Biochemist: The target is a DUF982 domain-containing protein from an unclassified Mesorhizobium: MSERTFESPVFVRAAEGLIQEIACLEDAFDFLDEWPSHRRRIIYETAKRACCRAFDGSVPLQVARDAFAGFARSVKILEDVTTAMPWMAGAKMGQTGGVAA

The starting design is a 93-residue minibinder: SYLEGLSEKEFFEFVKDFAERLAEFAKRIGLGVGYPVIPREEGKPALVYSFSARTFRKIFEEAKNDPEFLEEAEKFYEVFLKIKEVIKKKMEN

A model of the two together, with the target as the first chain:
Amino acid sequence: MSERTFESPVFVRAAEGLIQEIACLEDAFDFLDEWPSHRRRIIYETAKRACCRAFDGSVPLQVARDAFAGFARSVKILEDVTTAMPWMAGAKMGQTGGVAA
Amino acid sequence: SYLEGLSEKEFFEFVKDFAERLAEFAKRIGLGVGYPVIPREEGKPALVYSFSARTFRKIFEEAKNDPEFLEEAEKFYEVFLKIKEVIKKKMEN
């Protein structure tokens, strides 16, 4: 199966203490579809368009990933989990299970 | 609804418990598992999670030939949808 997986995930704050992994184009579309209509500004539309063009093969997936990350940054939900995730720096605290893609 | 009445801390703990139970169920049906709980400033933990509609599509595919697993998957999916509704409402602020 050809995947539309980003080279690196984008992590976004979904709620207080809850960080969602956006690992692929489907995840990005799902998040954008749930984003409130009254908070959809030009950067949202740019991200949605980039994801659509990546879906139809007009641009590389990295373009969609970067546009989505830019949207997340603009609405202040972008998380840099590499600096906040001790296990990525060799620590192992707080690790639990989840469902792999 | 019940979840809408929870405080931020209560909602976080509910989602964390849900993620743990979902991971255990996924493991029983043969899917891989993993999500970190990371500390944040002043000891406020964060849960990094990857479950989504895509996750449940895979769960249902794995469970399709076992009626008991399918019933369990449907119960998890119902809770997932309620969690999404609460998160969607929080995004509106």

How does it sit?

Structural biologist: Every structure and binding outcome here is computed, and none is measured. The binder's second strand pairs with the target's backbone through L47 and Y49. Its first helix covers target L18, its second faces target E26 and D27, and its third reaches target F31, W35 and P36. This design is our first parent.

Biochemist: Take A to R at position 53 and R to M at 57, in the second helix. A53 grazes target D30, and R57 forms a salt bridge with target E26. Is weaker binding predicted?

Structural biologist: No, better binding is predicted. R53 bridges to both target E26 and D30, while M57 only brushes E26. The positive charge seems better placed at 53, though neither substitution is tested alone. This variant becomes the parent.

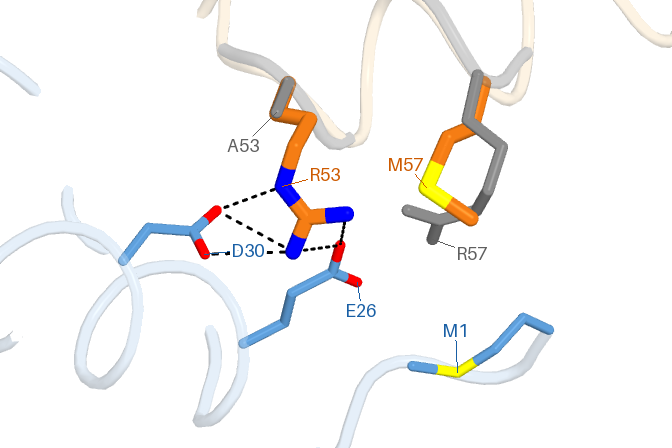
Positions 53 (A to R) and 57 (R to M) near target E26 and D30, with old side chains gray, new ones orange and target residues blue. Here and below, any dashes link polar atoms that lie close in one sampled model; a bond that most other predictions lack is treated as absent in the text.

Biochemist: In the first strand, P to N at position 36 and I to F at 38. Both touch target M85, and I38 also meets V81 and A84. Is the prediction stronger, weaker or no change?

Structural biologist: Stronger, by prediction. N36 rests on target M88, and F38 on I19, A84, W87 and M88. The ring plausibly suits this hydrophobic patch, but the credit belongs to the pair. Both substitutions carry forward into the new parent.

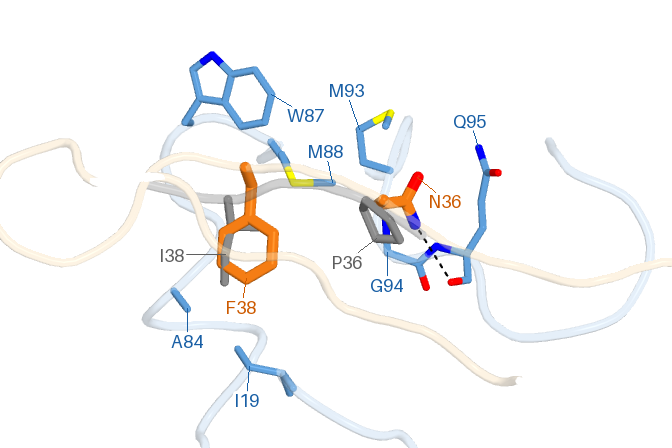
Positions 36 (P to N) and 38 (I to F) with target I19, A84, W87 and M88.

Biochemist: G to D at position 32, a loop residue with no steady contact, and Y to F at 35, which grazes target Q95. Is predicted binding better?

Structural biologist: No, it's predicted to be worse, so the parent stays. D32 finds no partner, F35 skims target G97, and binder N36 leaves target M88. The loop may need glycine's flexibility, but the contacts explain little.

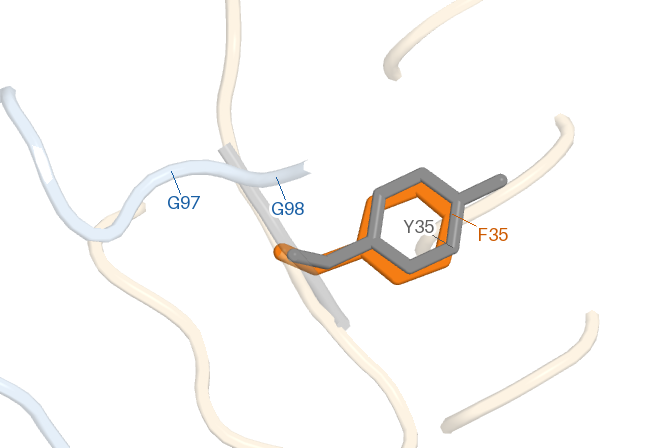
Y to F at position 35, near target G97 and G98.

Biochemist: F back to I at position 38, on that hydrophobic patch, and R to K at 53, which bridges target E26 and D30. How does the modelled affinity respond?

Structural biologist: There's no discernible predicted effect, and the parent is kept. I38 touches only target V81, and K53 retains the D30 bridge. Apparently neither the ring nor the double bridge is indispensable.

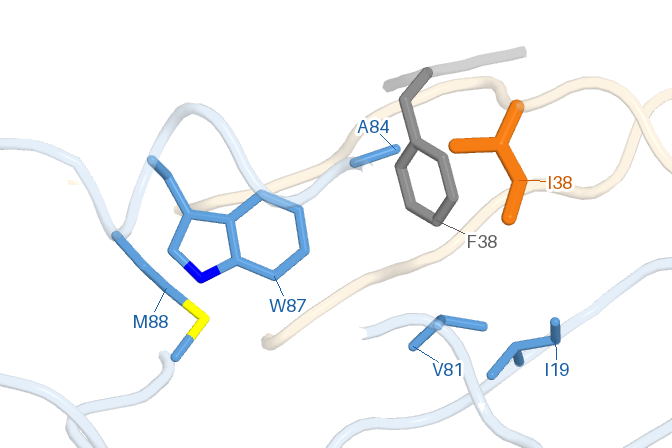
F to I at position 38, with target I19, V81, A84, W87 and M88.

Biochemist: A to N at position 46, which brushes target G17 and I19, and R to K at 54, which lies against target C24 and E26 and bridges to D27. What's the consequence?

Structural biologist: Greatly reduced binding is predicted. N46 presses on target I19, and K54 keeps only the E26 contact. Arginine's broad charged tip may be needed to reach D27, or a polar amide may sit poorly against I19.

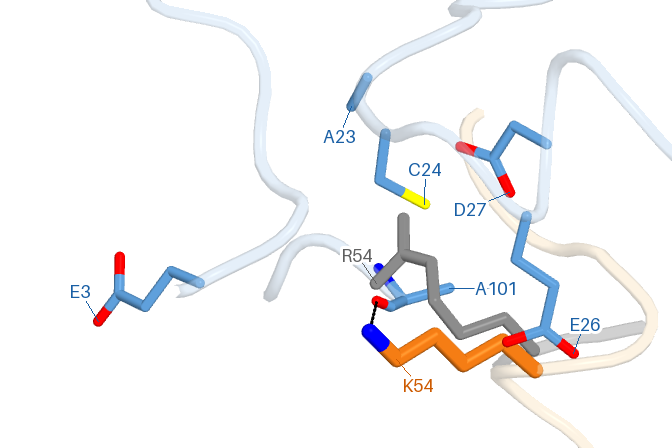
R to K at position 54, beside target C24, E26 and D27.

Biochemist: P to V at position 45, which skims target G17, and K to H at 88, which bridges to target E34. Is this predicted to be a stronger binder?

Structural biologist: No, it's expected to bind about as well, so it isn't adopted. V45 still skims G17, and H88 hydrogen-bonds to the backbone of E34, perhaps compensating for the lost bridge.

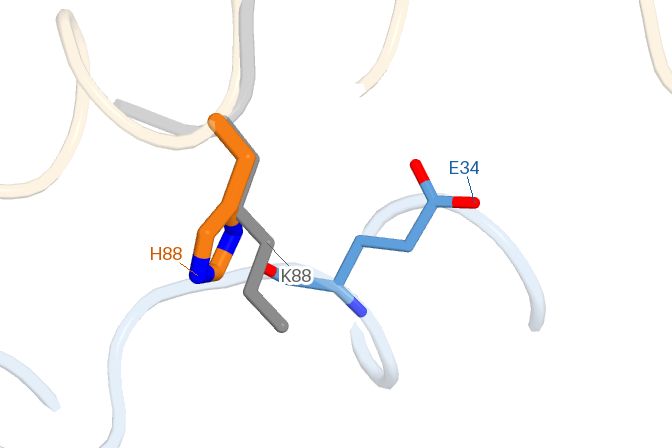
K to H at position 88, next to target E34.

Biochemist: N back to P at position 36, which touches target M88, and L to A at 47, which lies on target L18. Is weaker binding expected?

Structural biologist: Yes, far weaker binding is predicted. Binder P36 has no steady contact. A47 keeps the backbone bonds to target G17 and I19 but lets go of L18. I suspect the missing leucine, since strand pairing alone leaves that hydrophobic side chain less covered.

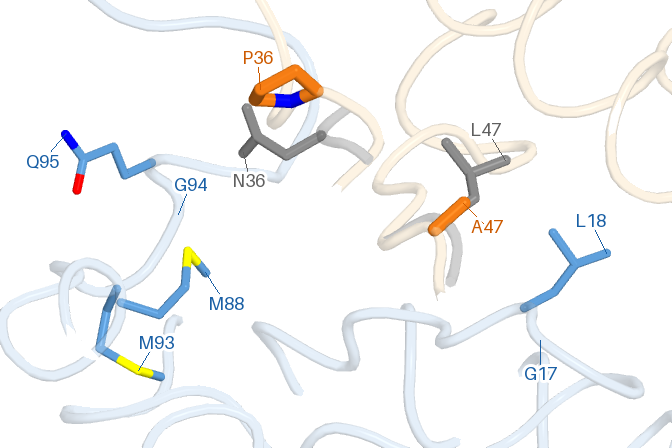
Positions 36 (N to P) and 47 (L to A) with target G17, L18 and M88.

Biochemist: P to G at position 45, beside target G17, and R to L at 54, the partner of target D27. Is it modelled as stronger, weaker or unchanged?

Structural biologist: Weaker, in the prediction. G45 still skims G17, but L54 forms no bridge and only grazes target C24 and E26. Binder R53 also loses E26. Leucine probably suits this acidic surface poorly, although glycine could also loosen the strand.

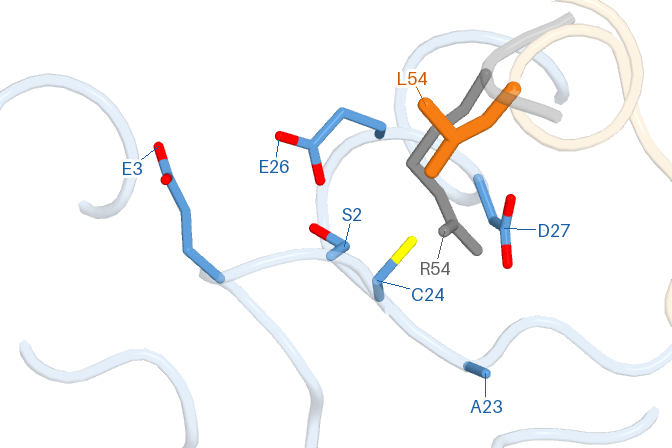
R to L at position 54, with target C24, E26 and D27.

Biochemist: P to D at position 39, which rests on target W87, and E to A at 92, which lies against target P36 and H38. Is the computed binding better?

Structural biologist: Not better; it's predicted to be about the same, and the parent stands. D39 loses W87, while A92 keeps just a backbone hydrogen bond to H38. Those side-chain contacts appear to contribute little.

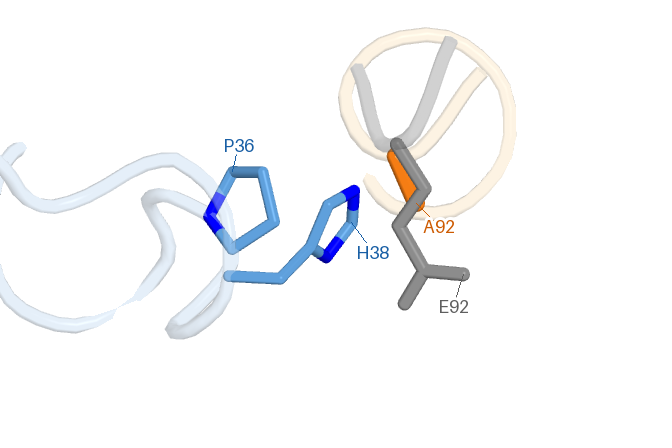
E to A at position 92, near target P36 and H38.

Biochemist: V to N at position 48, which sits on target F11 and I19, and K to Y at 84, which touches target E34. What is expected to happen to affinity?

Structural biologist: Predicted affinity falls sharply. Y84 still touches E34, but N48 loses I19, and binder R53 trades target E26 and D30 for E34. A polar amide in the hydrophobic middle of the interface is the likelier cause.

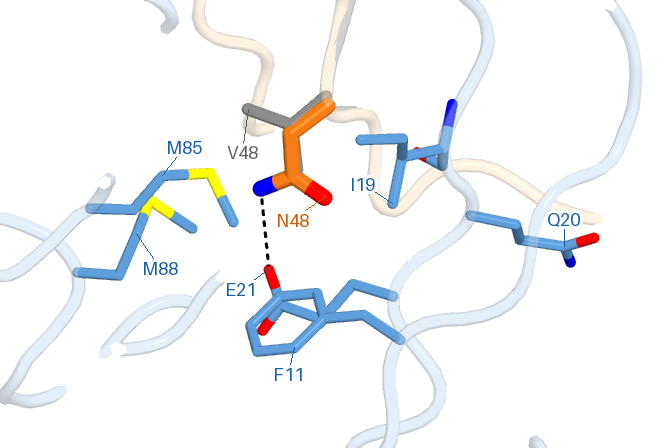
V to N at position 48, with target F11, I19 and E21.

Biochemist: R to M at position 40, which bridges to target E79, and M to E at 91, which nestles against target F31, W35 and P36. What follows for predicted binding?

Structural biologist: Much reduced binding, as modelled. M40 meets target I19 and gives up the bridge. E91 only brushes its neighbours and loses a backbone hydrogen bond to target R39. Placing a charge beside aromatic rings is probably costly, and the lost bridge may add to that.

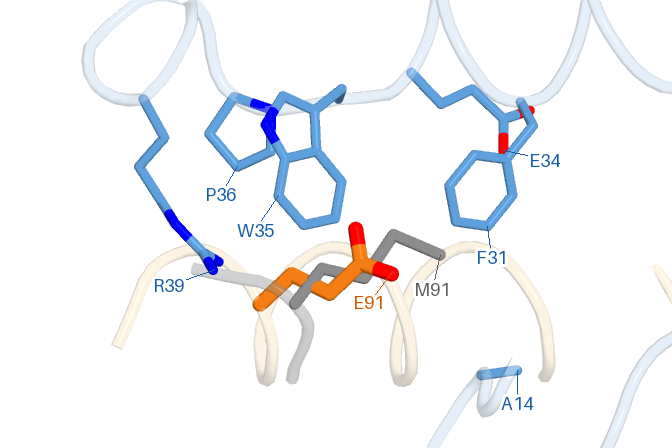
M to E at position 91, among target F31, W35, P36 and R39.

Biochemist: S to L at position 50, against target E21, and M to W at 91, in that same aromatic pocket. Is this expected to be a stronger binder?

Structural biologist: No, it's predicted to be weaker. Yet L50 adds target G97 and G98, and W91 keeps methionine's contacts while adding A14 and E34. Elsewhere, binder S52 loses its hydrogen bond to target D27, and binder R40 nears the like-charged target R13. The extra bulk may be nudging the interface out of place.

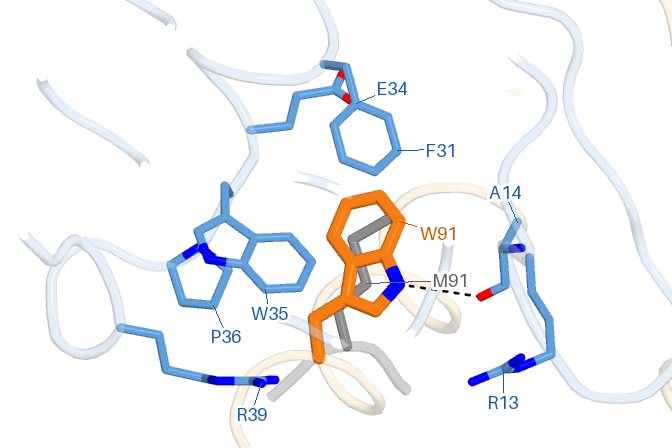
M to W at position 91, with target A14, F31, E34, W35 and P36.

Biochemist: K to E at position 44, which has no steady contact, and P to A at 45, which grazes target G17. Is weaker binding predicted here?

Structural biologist: No, comparable binding is expected, and we keep the parent. E44 remains free and A45 still grazes G17. This edge seems peripheral enough to tolerate a charge reversal.

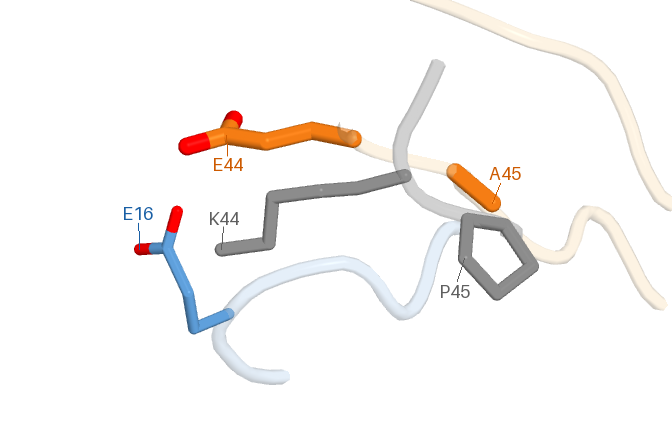
Positions 44 (K to E) and 45 (P to A) near target E16.

Biochemist: N to A at position 36, on target M88, and P to K at 39, on target W87. Is the prediction stronger, weaker or no change?

Structural biologist: No change is predicted, so the parent remains. K39 has no steady contact, while A36 now touches W87. Neither the amide at 36 nor the proline at 39 looks essential.

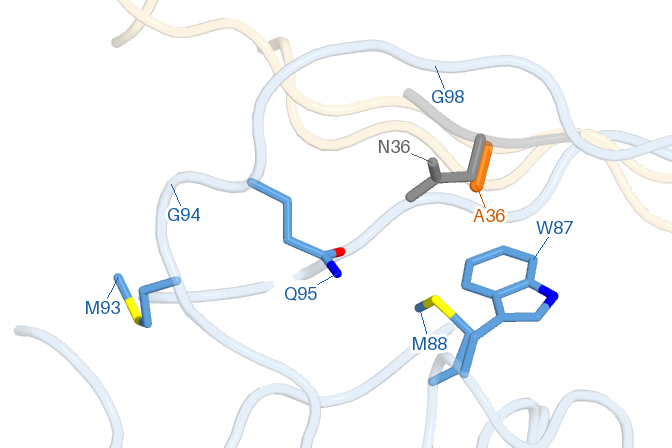
N to A at position 36, beside target W87 and M88.

Biochemist: L to V at position 47, on target L18, and Y to F at 49, which lies along target L18, I19 and Q20. Is the modelled binding better?

Structural biologist: No, it's computed to be worse. The backbone pairing survives, and F49 keeps tyrosine's contacts and adds target A14. But V47, like alanine earlier, falls short of L18. That suggests length matters at 47, though tyrosine's hydroxyl could count too.

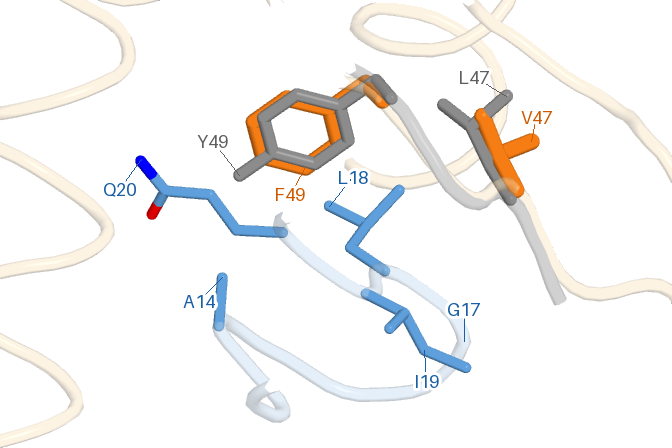
Positions 47 (L to V) and 49 (Y to F) with target A14, L18, I19 and Q20.

Biochemist: V to R at position 37, which brushes target W87, and Y to N at 49, whose ring covers target L18 to Q20. How is the computed affinity affected?

Structural biologist: Predicted affinity drops steeply. R37 still only brushes W87. N49 keeps the strand pairing and hydrogen-bonds to Q20, but the ring's packing is gone. The binder shifts, and its R40 loses target E79. Polar bonds seem a poor replacement for that aromatic surface.

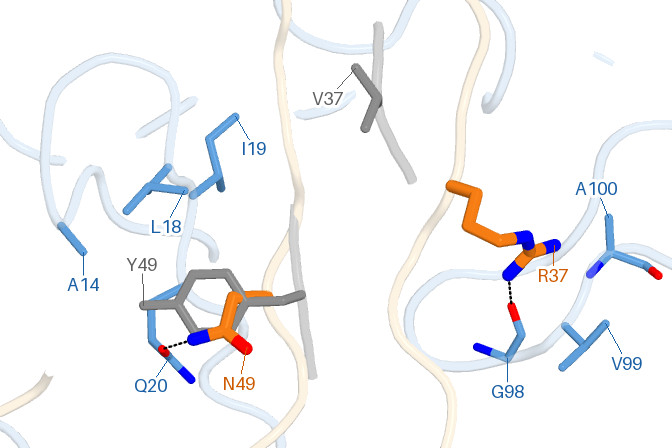
Positions 37 (V to R) and 49 (Y to N) with target L18, I19 and Q20.

Biochemist: V to W at position 15, on target L18, and F to W at 38, on target I19, A84, W87 and M88. What's the consequence?

Structural biologist: Strongly reduced binding is expected. W15 still meets L18, while W38 holds only A84 and W87. Tryptophan may be too large at either site, and at 15 it could disturb the binder's own packing.

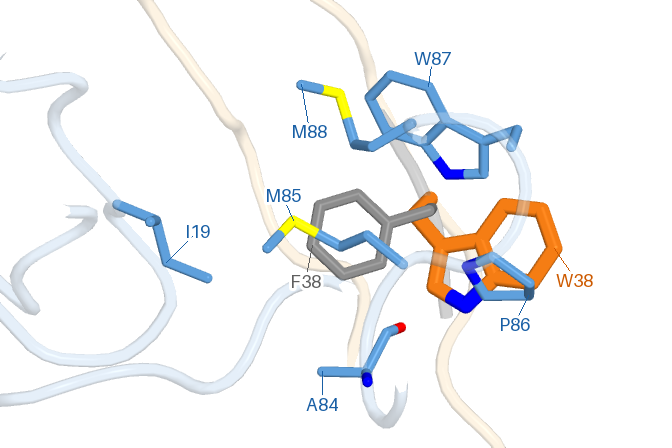
F to W at position 38, with target I19, A84, W87 and M88.

Biochemist: K to E at position 88, the partner of target E34, and E to M at 92, against target P36 and H38. Is this predicted to be a stronger binder?

Structural biologist: No, it's modelled as weaker. E88 puts a negative charge beside E34, and M92 keeps its packing but loses the backbone bond to H38. Since histidine at 88 and alanine at 92 are tolerated, repulsion is a reasonable suspect.

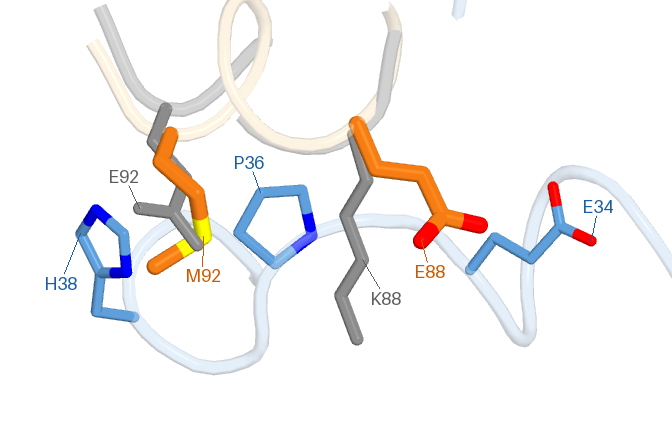
Positions 88 (K to E) and 92 (E to M) with target E34, P36 and H38.

Biochemist: Which design is best overall?

Structural biologist: The parent carrying N36, F38, R53 and M57. Its interface is confidently modelled, and it is predicted to bind far better than the start.

Its sequence is: SYLEGLSEKEFFEFVKDFAERLAEFAKRIGLGVGYNVFPREEGKPALVYSFSRRTFMKIFEEAKNDPEFLEEAEKFYEVFLKIKEVIKKKMEN

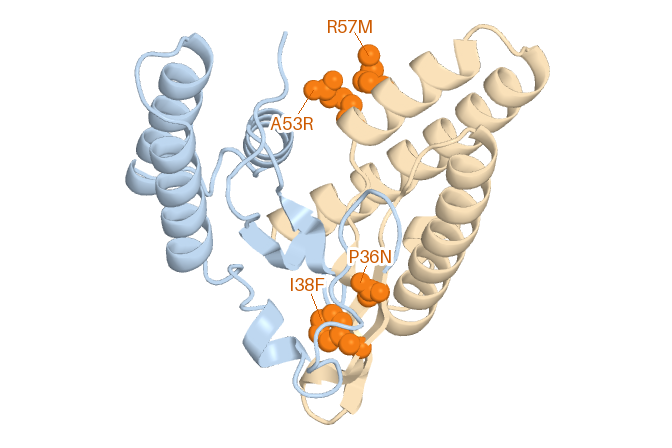
The final complex, with the target pale blue, the binder pale orange and side chains that differ from the start as orange spheres.

Biochemist: So what does this target want from a binder?

Structural biologist: The substitutions come in pairs, so single positions are judged by inference. The predictions favor a strand paired with target G17 to E21 and backed by hydrophobic side chains: leucine at binder position 47, valine at 48 and an aromatic ring at 49. They favor methionine at 91 against target F31 and W35, and phenylalanine or isoleucine at 38. The target's acidic E26, D27 and D30 are best met by arginine at binder 54 and a positive charge at 53. Binder positions 39, 44 and 45 look permissive.

The predictions disfavor shortening 47, polar residues at 48 or 49, a negative charge at 88 or 91, and probably tryptophan at 15, 38 or 91.